# Substitutions in a minibinder against a nuclear transport factor 2 family protein

The starting design is a helical minibinder of 78 residues, set against a nuclear transport factor 2 family protein from Alteromonadales. All structures and binding outcomes here come from computation, and none has been measured.

Target: MSLTAATQTSLCNQFVDLYARLNRSNITELGSLYDNDVEFIDPLHHISGLNSLTTYFENLYANVKSIQFEIHHQVELSNEAFLYWTMLLEHPKLNRGEPIEVSGHTHLRFAHKIHYHRDYFDSGQMLYQHLPMLGSAIRYINSKVGQ

Starting design: GKKTIRELVEDYIRTHRPDIASDPEEFQIIVDIQEAVRKKLGLTEDDVEIILEGAAAGDYDNGDNPKLALAVFDVLFN

Predicted complex (target, then binder):
């Protein structure tokens, strides 16, 4: 078996497979994908290190009914990949607990494990667009709160 | 007398989102989230009145708000 395409496909396939079945009881499996010194960035947080990332995911998954990722496309290069997905989020306090669809994509950089992960998605689509008052007054809140 | 911040938010939702207000469980959930987020952001009664007047008049934007997003995330996931 070639070490090039099969190795990268294996890591990316492992990424896709883990995120498809991730839940509150298997968060420690992130260690199979990520370097100890990983930098994980999304629109809300910048997290350094596998231990902090594991705690972040533990808190995230403890508060939801379900998070499911569906990967639509992936572009794989030698030491990086781009994955385009839809997340279905069920949080008991948002959208009557019904699925919220969030479109996004992920940029990964890796060698044997992932040392850089960055998510791109609309945090309003995920969160504040579901709030009637606060979601409609974005510019005022930015100007008032934002020092 | 004077309405509380919570009552102002409730009145706004009754007027502009009766679909939410007509569902008692959803109404309380949404009002509770907005009150918790307001407190986390440090928005005063005057701030809320300005927000409500702007929202009622259709004066809003569709820009990003990372501070609002983080505050909502903190209320819902921490």
């Amino acid at each position: 078996m070639s070490l090039t395409a099969a190795t990268q496909t294996s890591l990316c396939n492992q990424f896709v497979d883990l995120y498809a079945r991730l839940n509150r009881s298997n968060i420690t499996e992130l260690g199979s994908l990520y370097d100890n010194d990983v930098e994980f960035i999304d629109p809300l947080h910048h997290i350094s290190g596998l231990n902090s990332l594991t705690t972040y995911f533990e808190n995230l998954y403890a508060n939801v009914k379900s998070i499911q990722f569906e990967i639509h496309h992936q572009v794989e290069l030698s030491n990086e990949a781009f994955l385009y997905w839809t997340m279905l989020l069920e949080h008991p306090k948002l959208n009557r607990g019904e699925p919220i669809e969030v479109s996004g994509h992920t940029h990964l950089r890796f060698a044997h494990k992932i040392h850089y992960h960055r998510d791109y998605f609309d945090s309003g689509q995920m969160l504040y667009q579901h709030l009637p008052m606060l979601g409609s007054a974005i510019r005022y809140i930015n100007s008032k709160v934002g020092q | 007398g004077k309405k509380t911040i919570r009552e102002l938010v409730e009145d706004y939702i009754r007027t502009h989102r009766p679909d939410i207000a007509s569902d008692p469980e959803e109404f309380q959930i949404i009002v509770d989230i907005q009150e918790a987020v307001r407190k986390k952001l440090g928005l005063t009664e005057d701030d809320v009145e300005i927000i409500l007047e702007g929202a009622a008049a259709g004066d809003y934007d569709n820009g990003d708000n990372p501070k609002l997003a983080l505050a909502v995330f903190d209320v819902l996931f921490n």

The binder's helices 1, 3 and 4 gather around the target stretch from Leu131 to Lys144. Helix 5 lays Phe73 and Phe77 against a largely hydrophobic patch that includes target Leu44, Tyr56, Leu60 and Met126. Each mutant is compared with the baseline, the best design so far.

## R38Y

Problem: What happens when tyrosine replaces Arg38 in binder helix 3?

Solution: R38Y is predicted to be helpful and becomes the baseline. Arginine only grazes target Leu134, and tyrosine lightly brushes both Met133 and Leu134. An uncharged ring may suit these greasy neighbours better, though such faint contacts explain little.

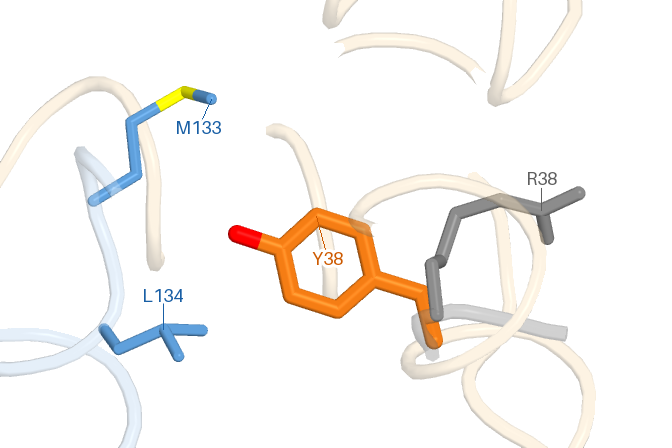
R38Y beside target Met133 and Leu134, with the old side chain gray, the new one orange and target residues blue. Dashes in these pictures mark polar contacts in a single prediction; the text goes by what most predictions agree on, which may be fewer bonds.

## L68I

Problem: Does the branching of Leu68, in binder helix 5, matter?

Solution: L68I is predicted to be harmless, and the baseline stays. Leucine rests against target Tyr128 and Ile138, while isoleucine meets Ala137, Ile138 and Ile141. One set of hydrophobic contacts seems to substitute for another.

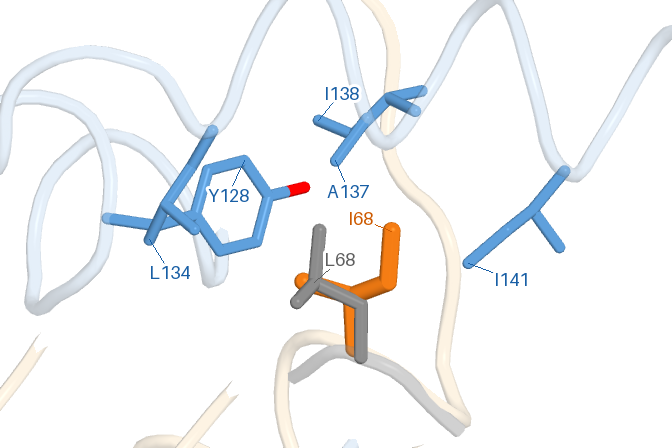
L68I among target Tyr128, Ala137, Ile138 and Ile141.

## F73N

Problem: How does asparagine fare in place of Phe73 in binder helix 5?

Solution: The F73N mutant is less likely to bind, by the model, and is dropped. Phenylalanine reaches target Leu44, His45, Tyr56 and Leu60. Asparagine keeps Leu44 and hydrogen-bonds to His45, but loses Tyr56 and Leu60. The polar bond probably cannot repay the loss of a large ring from this patch.

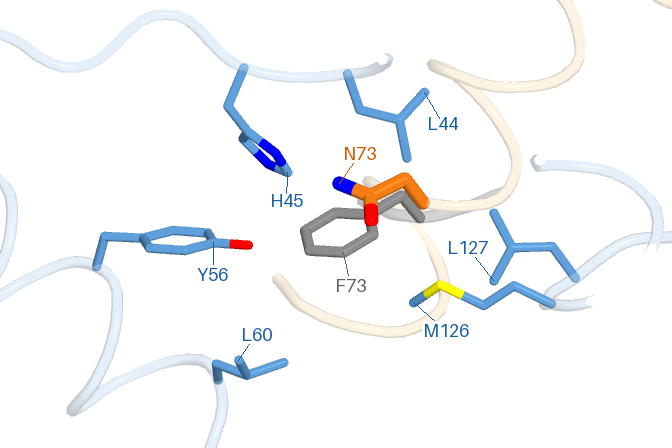
F73N with target Leu44, His45, Tyr56 and Leu60.

## Y12N/D47E

Problem: What follows from shrinking Tyr12 in binder helix 1 while lengthening Asp47 in helix 4?

Solution: Y12N/D47E is predicted to be harmless, leaving the baseline in place. Asparagine gives up most of tyrosine's contact with target Met133. Glutamate preserves aspartate's hydrogen bond to target Tyr140 and its salt bridge with Lys144, so either acid appears able to reach them.

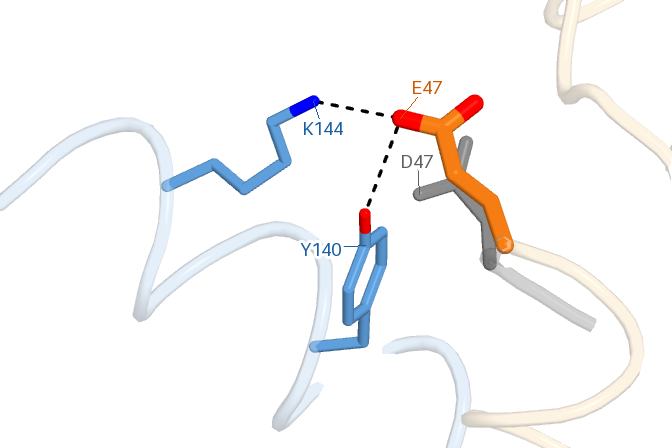
D47E beside target Tyr140 and Lys144.

## Y60F

Problem: What does the hydroxyl of Tyr60, in a binder loop, contribute?

Solution: Y60F is about as likely to bind as the baseline, by the model, and is not adopted. Both rings lie against target Gly135, and phenylalanine also touches Ser136. The hydroxyl makes no hydrogen bond to the target, which may be why it is dispensable.

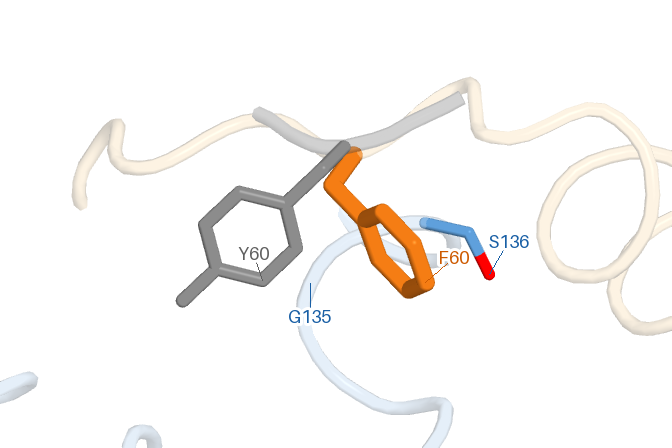
Y60F near target Gly135 and Ser136.

## Q34H

Problem: What is the effect of histidine at Gln34 in binder helix 3?

Solution: The model makes Q34H more likely to bind, and it joins R38Y in the baseline. Glutamine hydrogen-bonds to the backbone of target Pro132 and touches Met133 and Leu134. Histidine keeps that bond while nestling against Leu131, Pro132 and Met133. A flat ring that also donates a hydrogen bond plausibly suits a nonpolar loop with an exposed carbonyl.

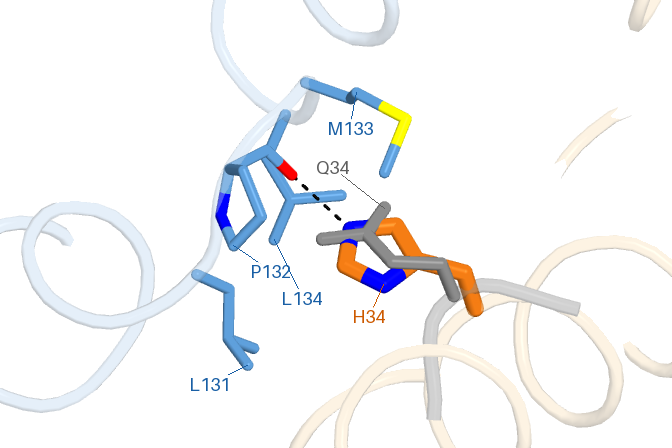
Q34H against target Leu131, Pro132, Met133 and Leu134.

## E26Y/G63W

Problem: How do aromatics behave at Glu26 in binder helix 3 and Gly63 in a binder loop?

Solution: E26Y/G63W is predicted to be harmful and is discarded. Tyrosine still leans on target Arg96 but lacks glutamate's complementary charge. Tryptophan, like glycine, only skims the target around Ile138, while nearby binder Asp61 loses its backbone hydrogen bond to target Gly135. The loop may be disturbed, but either substitution could be responsible.

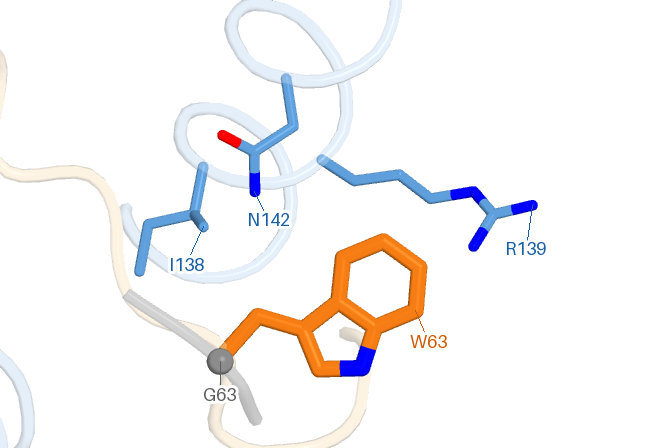
G63W near target Ile138, Arg139 and Asn142.

## L68A

Problem: What if Leu68 in binder helix 5 is trimmed to alanine?

Solution: L68A is predicted to be harmless, and the baseline keeps leucine. Contacts with target Tyr128, Ala137, Ile138 and Ile141 dwindle to a light touch on Tyr128 and Ile138. Together with L68I, this suggests the position contributes less than its many neighbours imply.

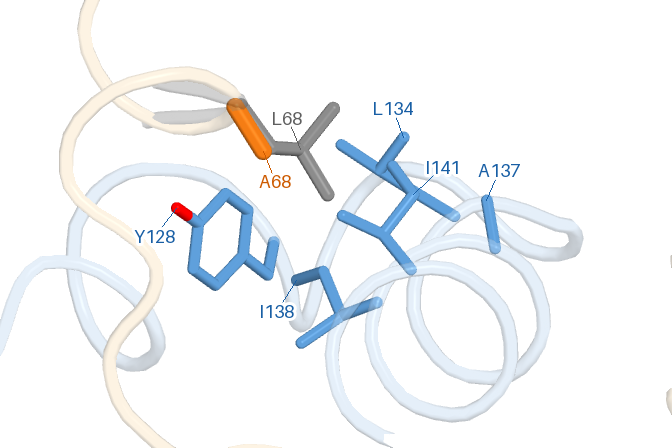
L68A among target Tyr128, Ala137, Ile138 and Ile141.

## E26D/D74E

Problem: What comes of exchanging the acids at Glu26 in binder helix 3 and Asp74 in helix 5?

Solution: By the model, E26D/D74E is less likely to bind, so it is set aside. Asp26 stays against target Arg96 and adds a salt bridge, while Glu74 loses aspartate's faint contact with target His45. Binder Asn78 also loses a hydrogen bond to target Asn59. The new salt bridge does not ensure a gain, and the cause of the decline is unclear.

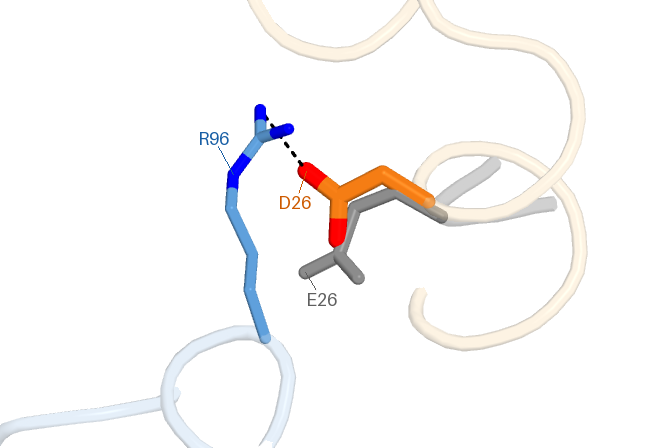
E26D beside target Arg96.

## D47E/Y60F

Problem: How do glutamate at binder Asp47 and phenylalanine at binder Tyr60 work together?

Solution: D47E/Y60F is predicted to be harmless, and the baseline is unchanged. Glu47 retains the links to target Tyr140 and Lys144, and Phe60 stays against target Gly135. Each conservative substitution seems to do the original residue's job.

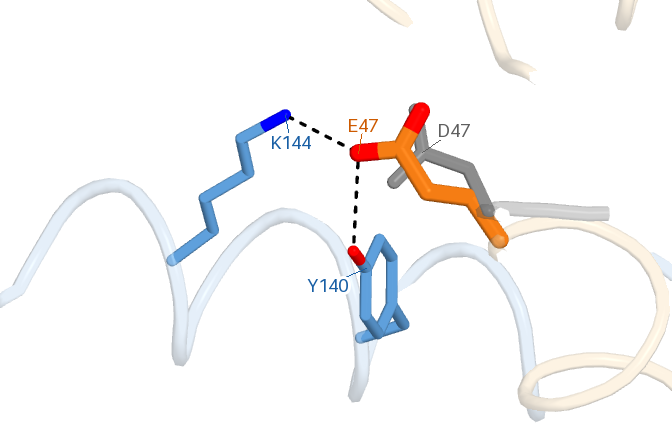
D47E with target Tyr140 and Lys144.

## E26K/D74N

Problem: What happens when binder Glu26 turns positive and binder Asp74 turns neutral?

Solution: Predicted to be harmful, E26K/D74N is not kept. Lysine puts a positive charge near target Arg96, where glutamate had rested, and Asn74 loses the slight contact with target His45. Repulsion is plausible, but E26D/D74E also fares poorly without it, so position 74 may share the blame.

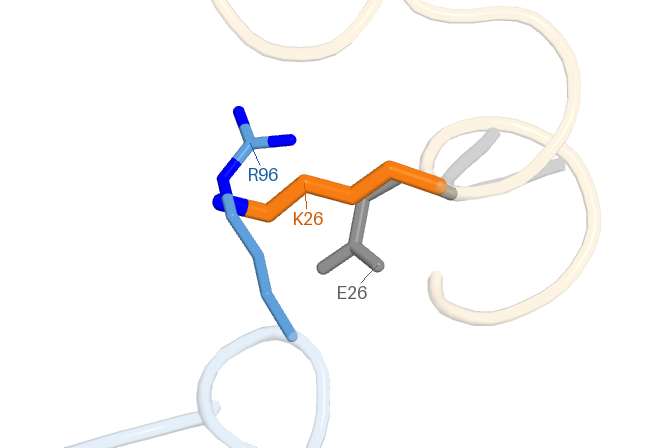
E26K beside target Arg96.

## I51Y

Problem: How does tyrosine compare with Ile51 in binder helix 4?

Solution: I51Y leaves the design less likely to bind, by the model, and isoleucine stays. Isoleucine sits against target Ser136, Ala137 and Tyr140. Tyrosine adds Ile141 and a hydrogen bond to the Met133 backbone, but the backbones of binder residues 51 and 55 both lose hydrogen bonds to target Ser136. The bulky ring may push the helix out of position.

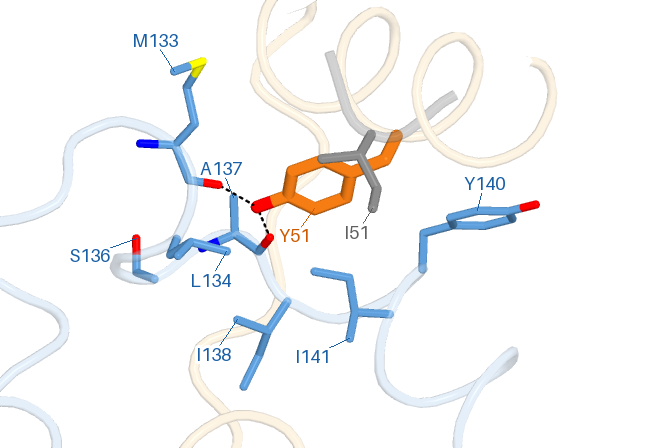
I51Y among target Met133, Ser136, Ala137, Tyr140 and Ile141.

## G63F/N78L

Problem: What do hydrophobic side chains do at the binder's loop residue Gly63 and terminal Asn78?

Solution: G63F/N78L is predicted to be harmful and goes no further. Phenylalanine, like glycine, makes only glancing contact, and neighbouring binder Asp64 loses a backbone hydrogen bond to target Asn142. Leucine touches target Asn59 but cannot reproduce asparagine's hydrogen bond to it. As with E26Y/G63W, the loop may prefer glycine, though neither mutant isolates that effect.

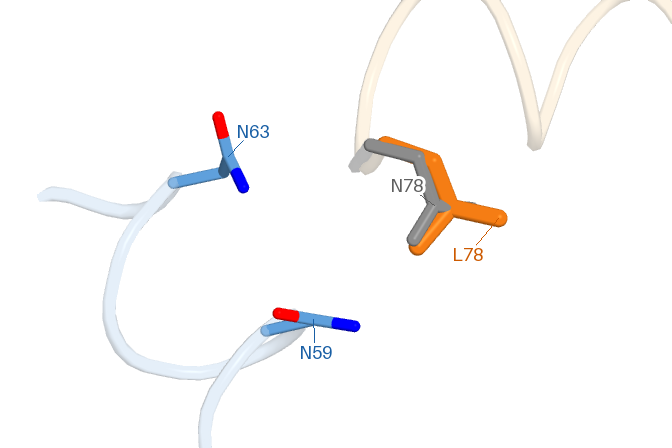
N78L near target Asn59 and Asn63.

## Y12V/I51V

Problem: What results from valine at both Tyr12 in binder helix 1 and Ile51 in helix 4?

Solution: Y12V/I51V is predicted to be harmless, so the baseline stands. Val12 still touches target Met133. Val51 keeps target Tyr140 and gains Ile141, while losing Ala137 and the hydrogen bond to Ser136. That bond therefore seems dispensable, making bulk the likelier trouble with I51Y.

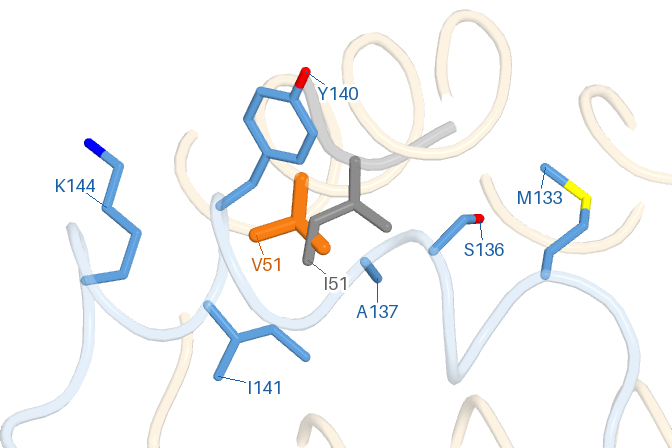
I51V near target Ser136, Ala137, Tyr140 and Ile141.

## Y38F/D61Y

Problem: What happens when binder Tyr38 loses its hydroxyl and the binder's loop residue Asp61 becomes tyrosine?

Solution: Y38F/D61Y is more likely to bind, by the model, and becomes the baseline. Phe38 brushes target Met133, Leu134 and Ala137 just as tyrosine does. Asp61 touches target Ile138 and Arg139 and has a backbone hydrogen bond to Gly135. Tyr61 instead spreads across Gly124, Tyr128, Gln129, Gly135 and Ile138, hydrogen-bonding to Gln129. That broader footprint is the likely source of the gain, though this pair alone cannot establish it.

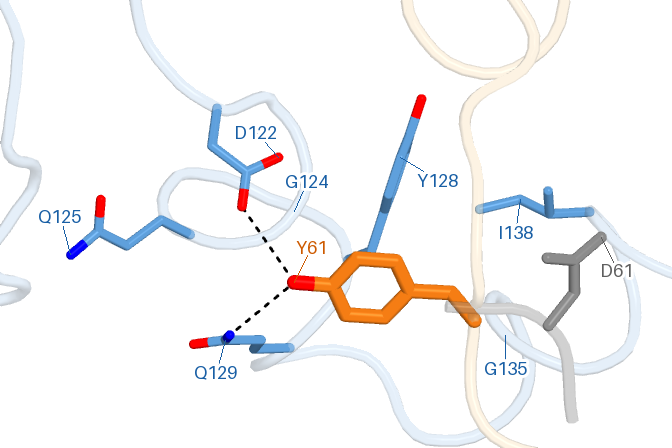
D61Y with target Gly124, Tyr128, Gln129, Gly135 and Ile138.

## P66V

Problem: What is the effect of valine at Pro66, where binder helix 5 begins?

Solution: P66V is predicted to be harmful, and proline is retained. Neither residue makes lasting contact with the target, so the contacts do not explain the result. Proline often suits the first turn of a helix and may help shape the binder here.

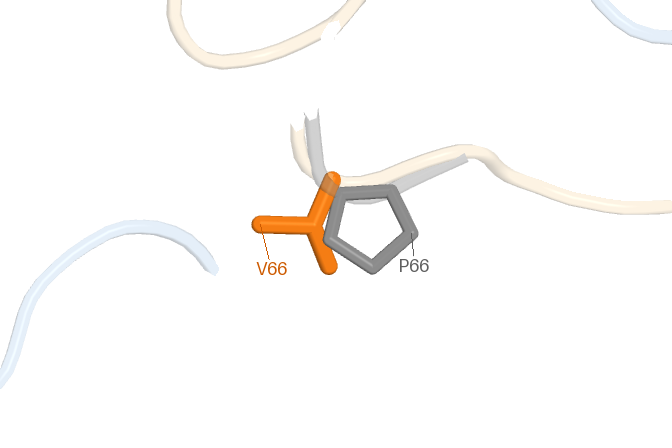
P66V, with no target residue close enough to be drawn.

## F38Y

Problem: What follows from returning binder Phe38 to tyrosine while keeping Tyr61?

Solution: F38Y is predicted to be helpful and is carried forward. Both rings lightly touch target Met133, Leu134 and Ala137, leaving the hydroxyl's advantage unexplained. This mutant differs from the R38Y/Q34H baseline only by D61Y, so that substitution can now be credited with a predicted gain.

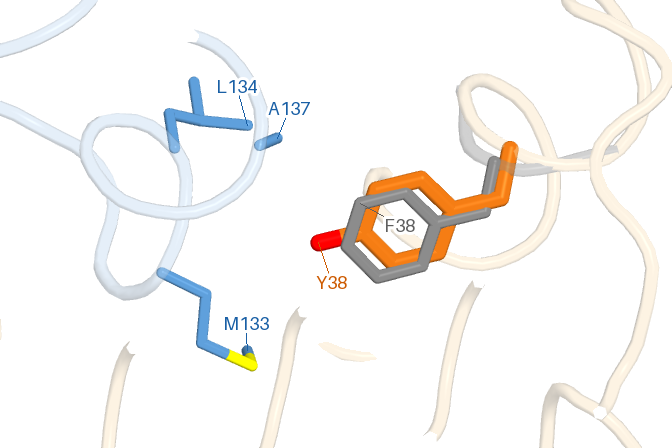
F38Y beside target Met133, Leu134 and Ala137.

## What this target wants

The best design overall carries Q34H/R38Y/D61Y. By the model, it is far more likely to bind than the starting design, and its interface is predicted with confidence.

Final design: GKKTIRELVEDYIRTHRPDIASDPEEFQIIVDIHEAVYKKLGLTEDDVEIILEGAAAGDYYNGDNPKLALAVFDVLFN

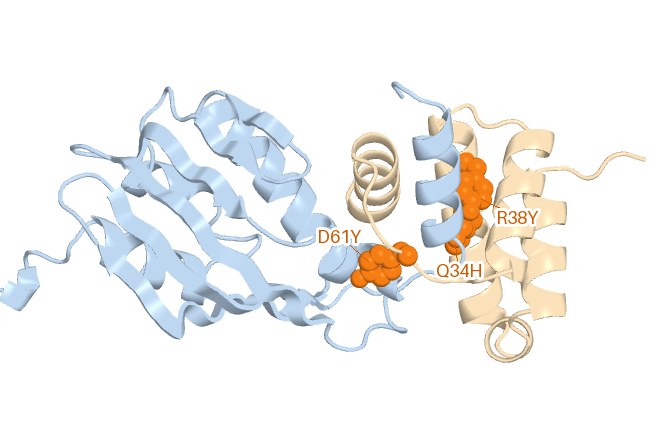
The whole final complex, with the target pale blue, the binder pale orange and the side chains that differ from the start as orange spheres.

The predictions favor rings with a polar group at three binder positions: His34 against target Pro132 and Met133, Tyr38 near Leu134, and Tyr61 across Tyr128 and Gln129. They also favor a large hydrophobic side chain at binder position 73, facing target Leu44, Tyr56 and Leu60, and a compact branched one at 51, against Tyr140. Binder Leu76 and Phe77 extend the interface around target His91, but are untested.

Either acid serves at binder position 47, and positions 12, 60 and 68 tolerate the substitutions tried. The predictions argue against a small polar residue at 73, a bulky ring at 51 and valine in place of Pro66. More tentatively, since they change only in pairs, binder Glu26, Gly63, Asp74 and Asn78 are best left as they are.